The target, a nuclear transport factor 2 family protein from Pseudomonadota: MDTDARALHSLAQTYFDGAYEMDADKFASIFHPSSSVTKVGDDGNVNVTPIGTWLAAVRNMKAPKQQGLERRDQILSIDVDGELALLKLKLQIPPRYFTDMLSCLKVNGTWKIAQKVMTSKT

The starting design, a 68-residue minibinder: GAEAFLREVYRAFGLSEAEQRRFRRKYERFLEQGVDAEKFEREQLRRMYAGDTEGLLERMLQIFDAVP

Co-folded model of the target and the binder:
């Protein structure tokens, strides 16, 4: 496993921990400040949420860890091309199932999430 | 609780009846996602009472649509 693949695997683990704990600081450590989260909302519109606002939502959520929920996280793929990478992840936080695509860039030698596009289902 | 919070939002931002119904609907969906409602409401109310309201309505609506 090369150095970039190892770093991106570590980034994915931090991401999973952030989601299980609803730990906005863990998320902030791996998201670039200019990043955003994109999904289709309940009304069918595409919602783009700046990362600062998304982190505010995280801070107001009860953590799955606090609720004793089971944790099933999967790295479906890590694709690396130089200083660009795509992570495809699956998270199961009952009763919700998330599929996340994280577009990552290597910025000043450190991998950061530049964009999250996701879907969820119950 | 939530009714007091909603009344203050309606007052602070001068929401029409249609806007009030839309805001309430979005907030109720947000609460269903496992939100710490007391913490959230306290933080927003503090800002509203302090007059720190620029962009606040828009940020609340964006938070409601966020899925961590």
């Amino acid at each position: 496993m090369d150095t970039d693949a190892r770093a991106l695997h570590s980034l994915a683990q931090t991401y999973f921990d952030g989601a299980y704990e609803m730990d906005a600081d863990k998320f902030a450590s791996i998201f670039h400040p200019s990043s955003s989260v994109t999904k289709v909302g309940d009304d069918g519109n595409v919602n783009v949420t700046p990362i600062g606002t998304w982190l505010a939502a995280v801070r107001n959520m009860k953590a799955p860890k606090q609720q004793g929920l089971e944790r099933r996280d999967q790295i479906l793929s890590i694709d690396v091309d130089g200083e660009l990478a795509l992570l495809k992840l699956k998270l199961q936080i009952p009763p919700r199932y998330f599929t996340d695509m994280l577009s990552c860039l290597k910025v000043n030698g450190t991998w950061k999430i530049a964009q999250k596009v996701m879907t969820s289902k119950t | 609780g939530a009714e007091a919070f909603l009344r203050e939002v309606y007052r602070a931002f001068g929401l029409s009846e249609a806007e009030q119904r839309r805001f309430r609907r979005k907030y109720e969906r947000f609460l269903e996602q496992g939100v710490d409602a007391e913490k959230f409401e306290r933080e927003q109310l503090r800002r509203m009472y302090a007059g720190d309201t620029e962009g606040l309505l828009e940020r609340m609506l964006q938070i409601f649509d966020a899925v961590p």

The site centred on a helical stretch of the target, from Thr53 to Asn60, and the loop residues Met61 and Lys62 beyond it. Nearby strands carried Lys39, Asn47, Thr49 and Arg96, and another loop presented Asp42.

At the start, binder loop residues Gly34 and Asp36 made backbone-to-backbone hydrogen bonds with target Lys62 and Asn60, respectively. Binder Phe40 lay against target Asn60, binder Ile63 covered target Ala56 and Ala57, and binder Arg29 paired with target Asp42. No experiment underlies these structures or binding outcomes; all were computed.

## Trial 1: D65Y

Relative to the starting design, D65Y was predicted to be neutral for binding. Binder Asp65, in helix 4, had made a backbone hydrogen bond to target Lys39, whereas tyrosine only grazed target Lys39 and Asn47. That bond seemed dispensable here, and the starting sequence remained the working design.

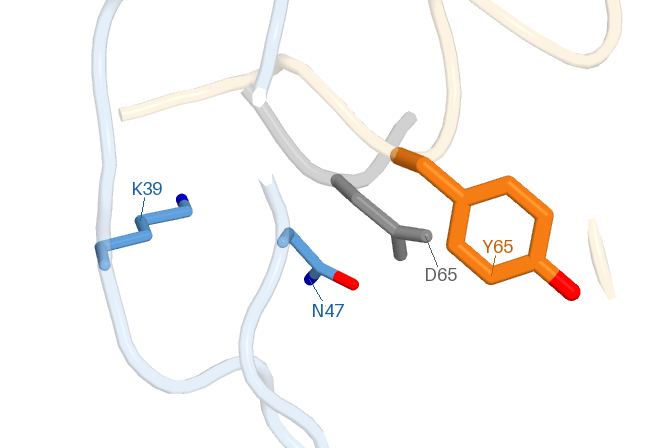
D65Y, with the old side chain in gray, the new one in orange, and target Lys39 and Asn47 in blue. Throughout, dashed lines are the polar contacts of just the one model drawn; the text follows the consensus of the predictions, so the two can differ.

## Trial 2: V35E/D36N

The binder bearing V35E/D36N was expected to stick to the target about as well as the working design. Within the binder loop, the backbone hydrogen bond with target Asn60 passed from position 36 to Glu35, which also leaned on target Lys62. The bond with Lys62 passed from binder Gly34 to Gln33. The loop apparently traded its pairing for a comparable one, and neither mutation was kept.

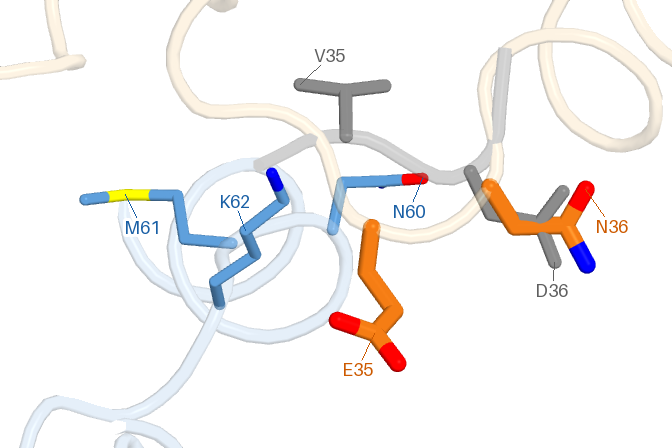
V35E/D36N near target Asn60, Met61 and Lys62, with the old binder laid onto the new pose.

## Trial 3: F40E

For the F40E variant, computed binding was weaker than that of the working design. Binder Phe40, in helix 3, had rested against target Asn60, but the glutamate variant could not be placed reliably on the target. Exchanging a broad aromatic face for a carboxylate that prefers water may have cost packing, although the uncertain structure left this unconfirmed.

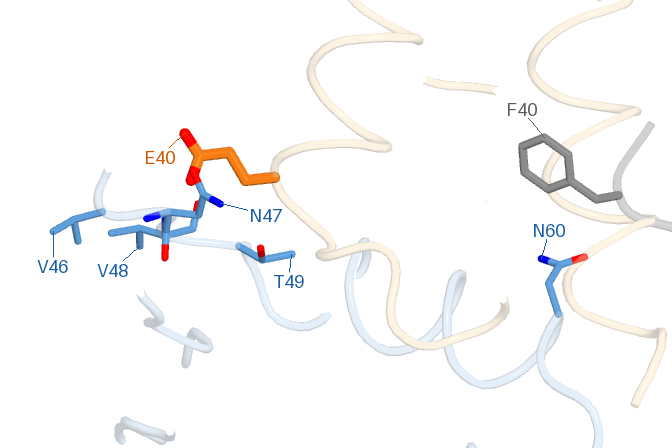
The F40E variant laid onto the earlier pose, beside target Asn47, Val48, Thr49 and Asn60.

## Trial 4: R29M

R29M had no appreciable effect on predicted affinity. Binder Arg29, in helix 2, had formed a salt bridge with target Asp42, and methionine simply lay against the same residue. The charge pair may have contributed little, as is common where water competes for both partners. Arginine was retained.

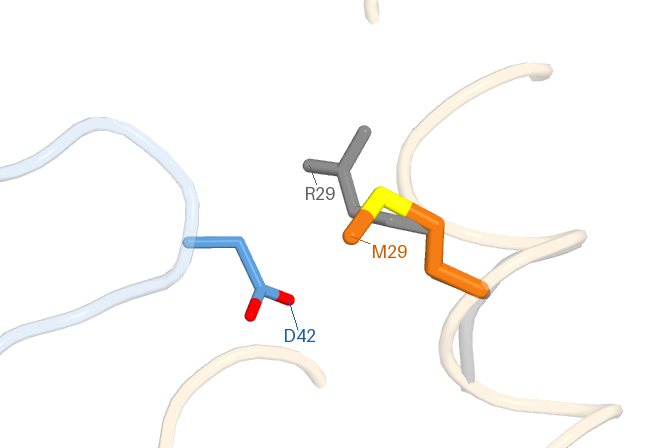
R29M beside target Asp42.

## Trial 5: G34P

Where G34P was made, modelled affinity climbed. Proline preserved the binder loop's backbone hydrogen bond with target Lys62 and added packing against target Met61, while binder Pro68 reached target Phe98. Because proline restricts the backbone far more than glycine does, it may also have lowered the cost of ordering the loop. G34P entered the working design.

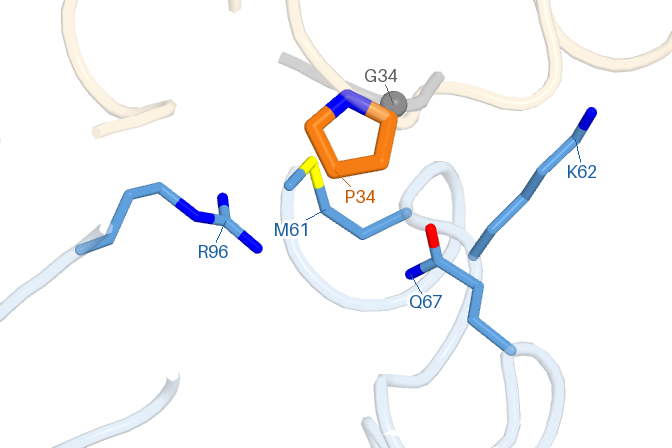
G34P with target Met61, Lys62, Gln67 and Arg96.

## Trial 6: R59F

R59F was predicted to be neutral relative to the new working design. Binder Arg59, in helix 4, had only brushed target Thr53. Phenylalanine settled against target Ala56, and binder Ala66 met target Trp54. The added nonpolar contact brought no evident advantage, and the mutation was set aside.

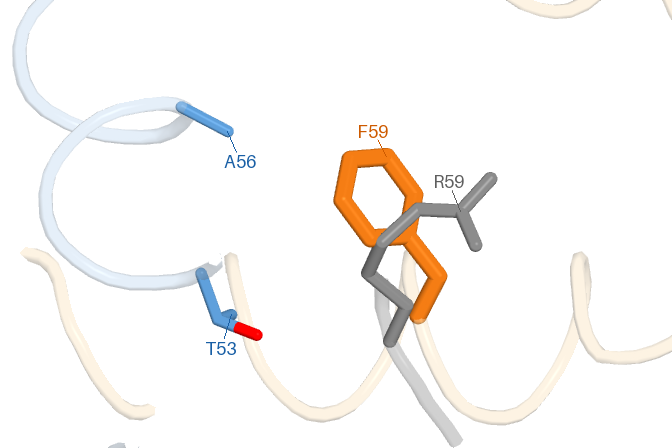
R59F beside target Thr53 and Ala56.

## Trial 7: Y49R/P68I

The binder bearing Y49R/P68I was expected to hold the target better than the working design. Binder position 49, in helix 3, had no persistent target contact before or after. At the binder's C terminus, Pro68 had touched target Phe98, whereas Ile68 lay against target Trp54 and Ala57, a surface suited to a branched hydrocarbon.

Binder Phe30, Gln33 and Val35 also replaced Pro34 against target Met61, and backbone hydrogen bonds to target Lys39 disappeared. The new packing was a plausible cause, but neither mutation was tested alone. Both were carried forward.

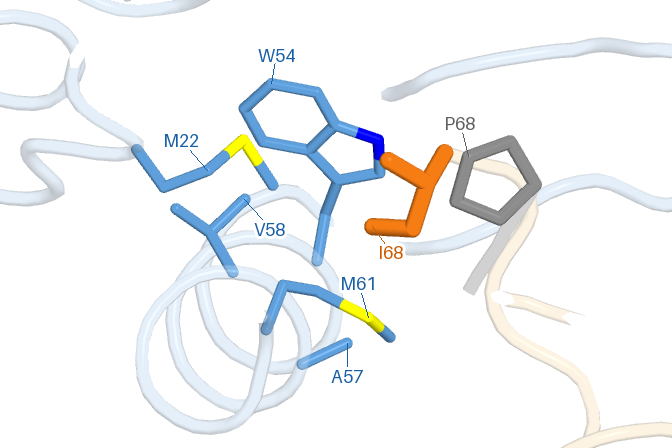
P68I near target Met22, Trp54, Ala57 and Met61, with the old binder laid onto the new pose.

## Trial 8: F40Q

Computed binding of the F40Q variant was far weaker than that of the working design. Glutamine scarcely reached target Asn60, and binder Phe30 left target Met61. New contacts from binder Val67 to target Phe98 and Met118 did not compensate. Since a neutral polar residue had now fared poorly, as the charged one had, loss of the aromatic ring seemed the common cause.

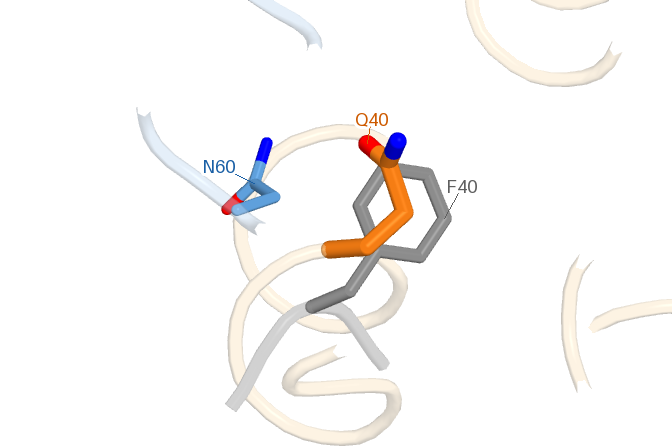
F40Q beside target Asn60.

## Trial 9: P34G/I68P

The predicted effect of P34G/I68P on affinity was strongly detrimental. Binder Gly34 kept the backbone bond with target Lys62, and binder Pro68 touched target Met22, Trp54 and Met61, but binder Phe30 and Gln33 lost their hold on Met61. With these reversions only Y49R remained, so that mutation alone could not sustain the earlier gains. The loss could not be apportioned between positions 34 and 68.

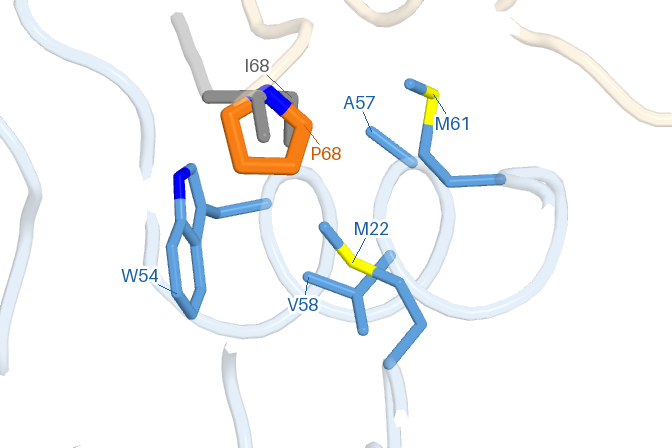
I68P among target Met22, Trp54, Ala57, Val58 and Met61.

## Trial 10: E32D

With E32D, modelled affinity slipped. Neither side chain at this position in binder helix 2 touched the target consistently, so the contacts offered no explanation. Aspartate favors helices less than glutamate does, and it may have unsettled the approach to the binding loop.

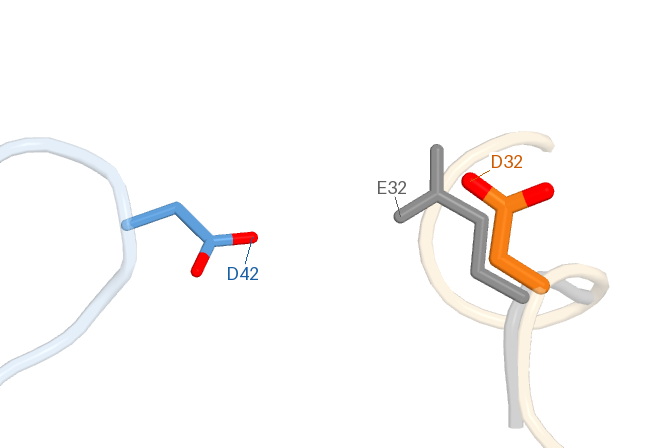
E32D with target Asp42.

## Trial 11: A66N

A66N was predicted to be highly detrimental relative to the working design. Binder Ala66, in helix 4, had sat lightly against target Thr49, Trp54 and Ala57. Asparagine pressed against Thr49 and hydrogen-bonded to it, but binder Phe30 and Gln33 gave way to Pro34 and Val67 at target Met61, and Val67 left target Lys39. Accommodating a larger polar group probably cost more than its hydrogen bond returned.

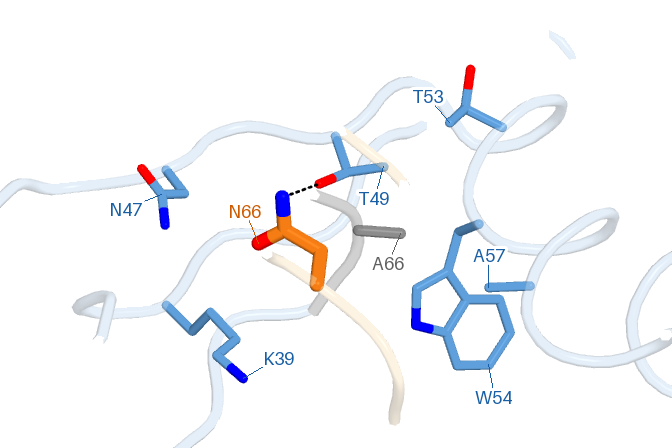
A66N among target Lys39, Thr49, Trp54 and Ala57.

## Trial 12: Q33F

The binder bearing Q33F was expected to stick far better than the working design. In the binder loop, Gln33 had lain against target Met61. Phenylalanine instead met target Arg96, whose flat, positively charged end is a natural partner for an aromatic ring.

The pose also shifted. Binder Pro34 regained target Met61 as Phe30 left it, and binder Asp65 recovered its backbone bond to target Lys39 and rested on target Asn47. Binder Val67 gave up contacts with target Lys39 and Trp54. The gain may have reflected both the ring and this resettling, and Q33F joined the working design.

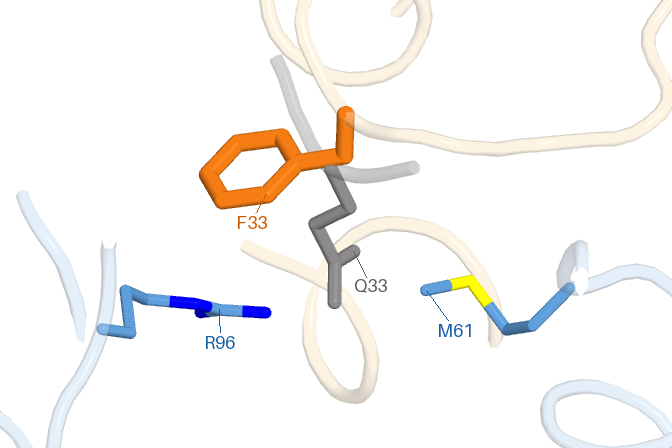
Q33F with target Met61 and Arg96.

## Trial 13: V35L/D65Q

The V35L/D65Q variant had weaker computed binding than the working design. In the binder loop, Leu35 lay against target Met61, which valine had only skimmed. Binder Gln65 reproduced the contacts of aspartate with target Lys39 and Asn47. These contacts did not account for the decline, and neither mutation could be singled out.

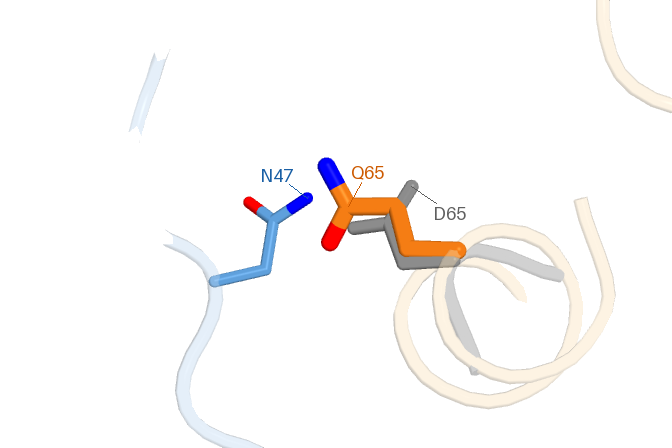
D65Q beside target Asn47.

## Trial 14: I68A

Little effect on affinity was predicted for I68A. In the shifted pose, binder Ile68 had touched target Asp42 and made a backbone hydrogen bond to target Arg96. Alanine lost the packing but kept the bond, suggesting that the terminal residue needed little bulk in this arrangement. Ile68 stayed in the working design.

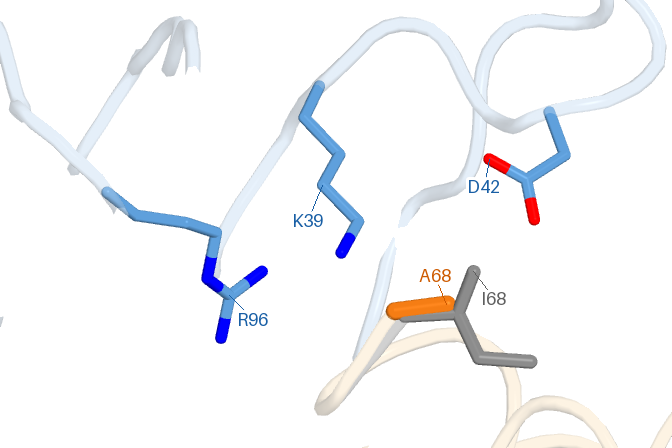
I68A with target Lys39, Asp42 and Arg96.

## Trial 15: D65T/V67K

Where D65T/V67K was made, modelled affinity fell sharply. In binder helix 4, Thr65 lost the backbone bond to target Lys39 and hardly reached target Asn47. Binder Val67 had lain on target Met61 with a backbone bond to target Arg96; lysine instead formed a salt bridge with target Asp42 and contacted target Lys39 and Trp54. The pose moved, and binder Ala66 also lost its bond to target Lys39. The new charge pair apparently could not repay this disruption, for which either mutation might have been responsible.

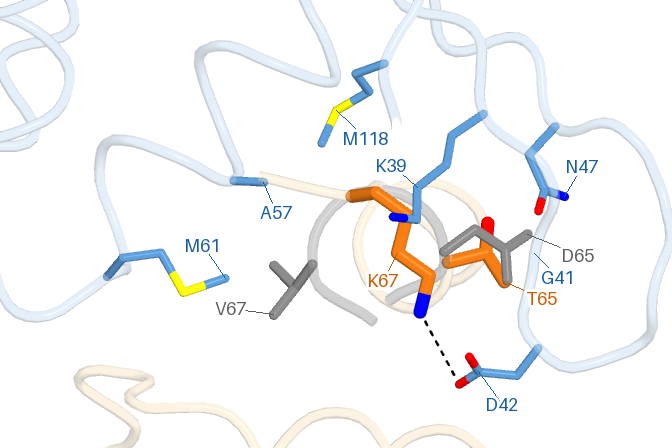
D65T/V67K among target Lys39, Asp42, Asn47 and Met61.

## Trial 16: R59Y

R59Y was predicted to be neutral relative to the working design. Binder Arg59 had just grazed target Thr53, whereas tyrosine rested on target Ala56 and binder Ile63 gained contact with both. As with phenylalanine, an aromatic ring here seemed to add contact of little value, and it was not adopted.

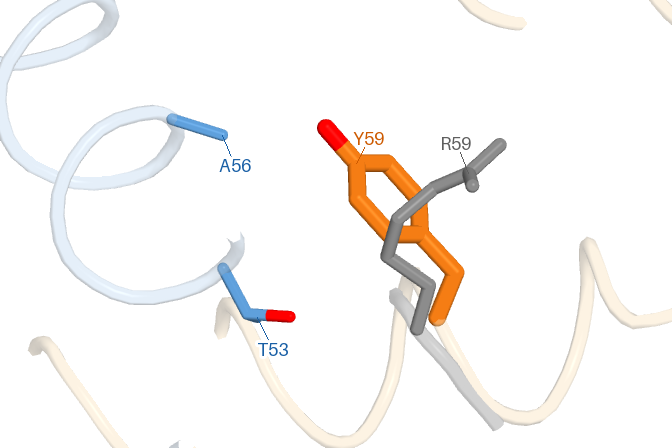
R59Y beside target Thr53 and Ala56.

## The resulting design

The best design carried Q33F/G34P/Y49R/P68I and was predicted, with a confidently modelled interface, to bind far better than the starting design.

Its sequence: GAEAFLREVYRAFGLSEAEQRRFRRKYERFLEFPVDAEKFEREQLRRMRAGDTEGLLERMLQIFDAVI

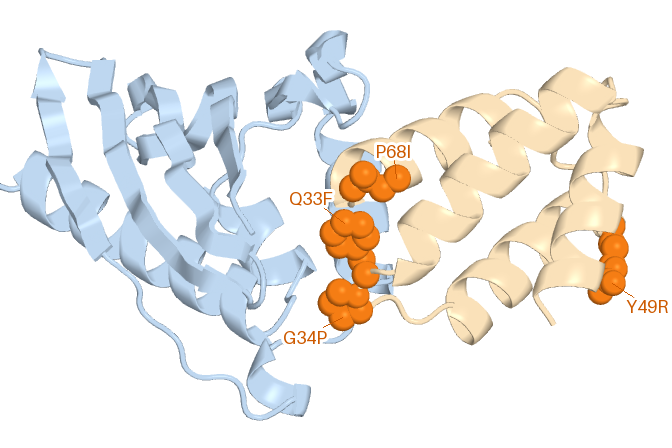
The whole final complex, with the target in pale blue, the binder in pale orange, and the side chains changed by Q33F/G34P/Y49R/P68I as orange spheres.

The predictions favored a binder loop that paired its backbone with target Asn60 and Lys62, presented an aromatic ring at position 33 to target Arg96, and set proline at position 34 against target Met61. On either side of that loop, they preferred binder Phe40 to the polar replacements tried, and glutamate to aspartate at position 32.

The binder's C-terminal end carried much of the remaining interface, through backbone hydrogen bonds to target Lys39 and Arg96 and nonpolar packing by binder Ile63 and Val67. Here the predictions favored a small residue at position 66 and retention of Asp65 and Val67, though the evidence for those two came from paired mutations. The charge at binder position 29, a ring at 59 and, in the final pose, bulk at 68 mattered little. The changes to avoid were those that removed the ring at position 40 or gained a polar contact at the end of helix 4 at the expense of the surrounding fit.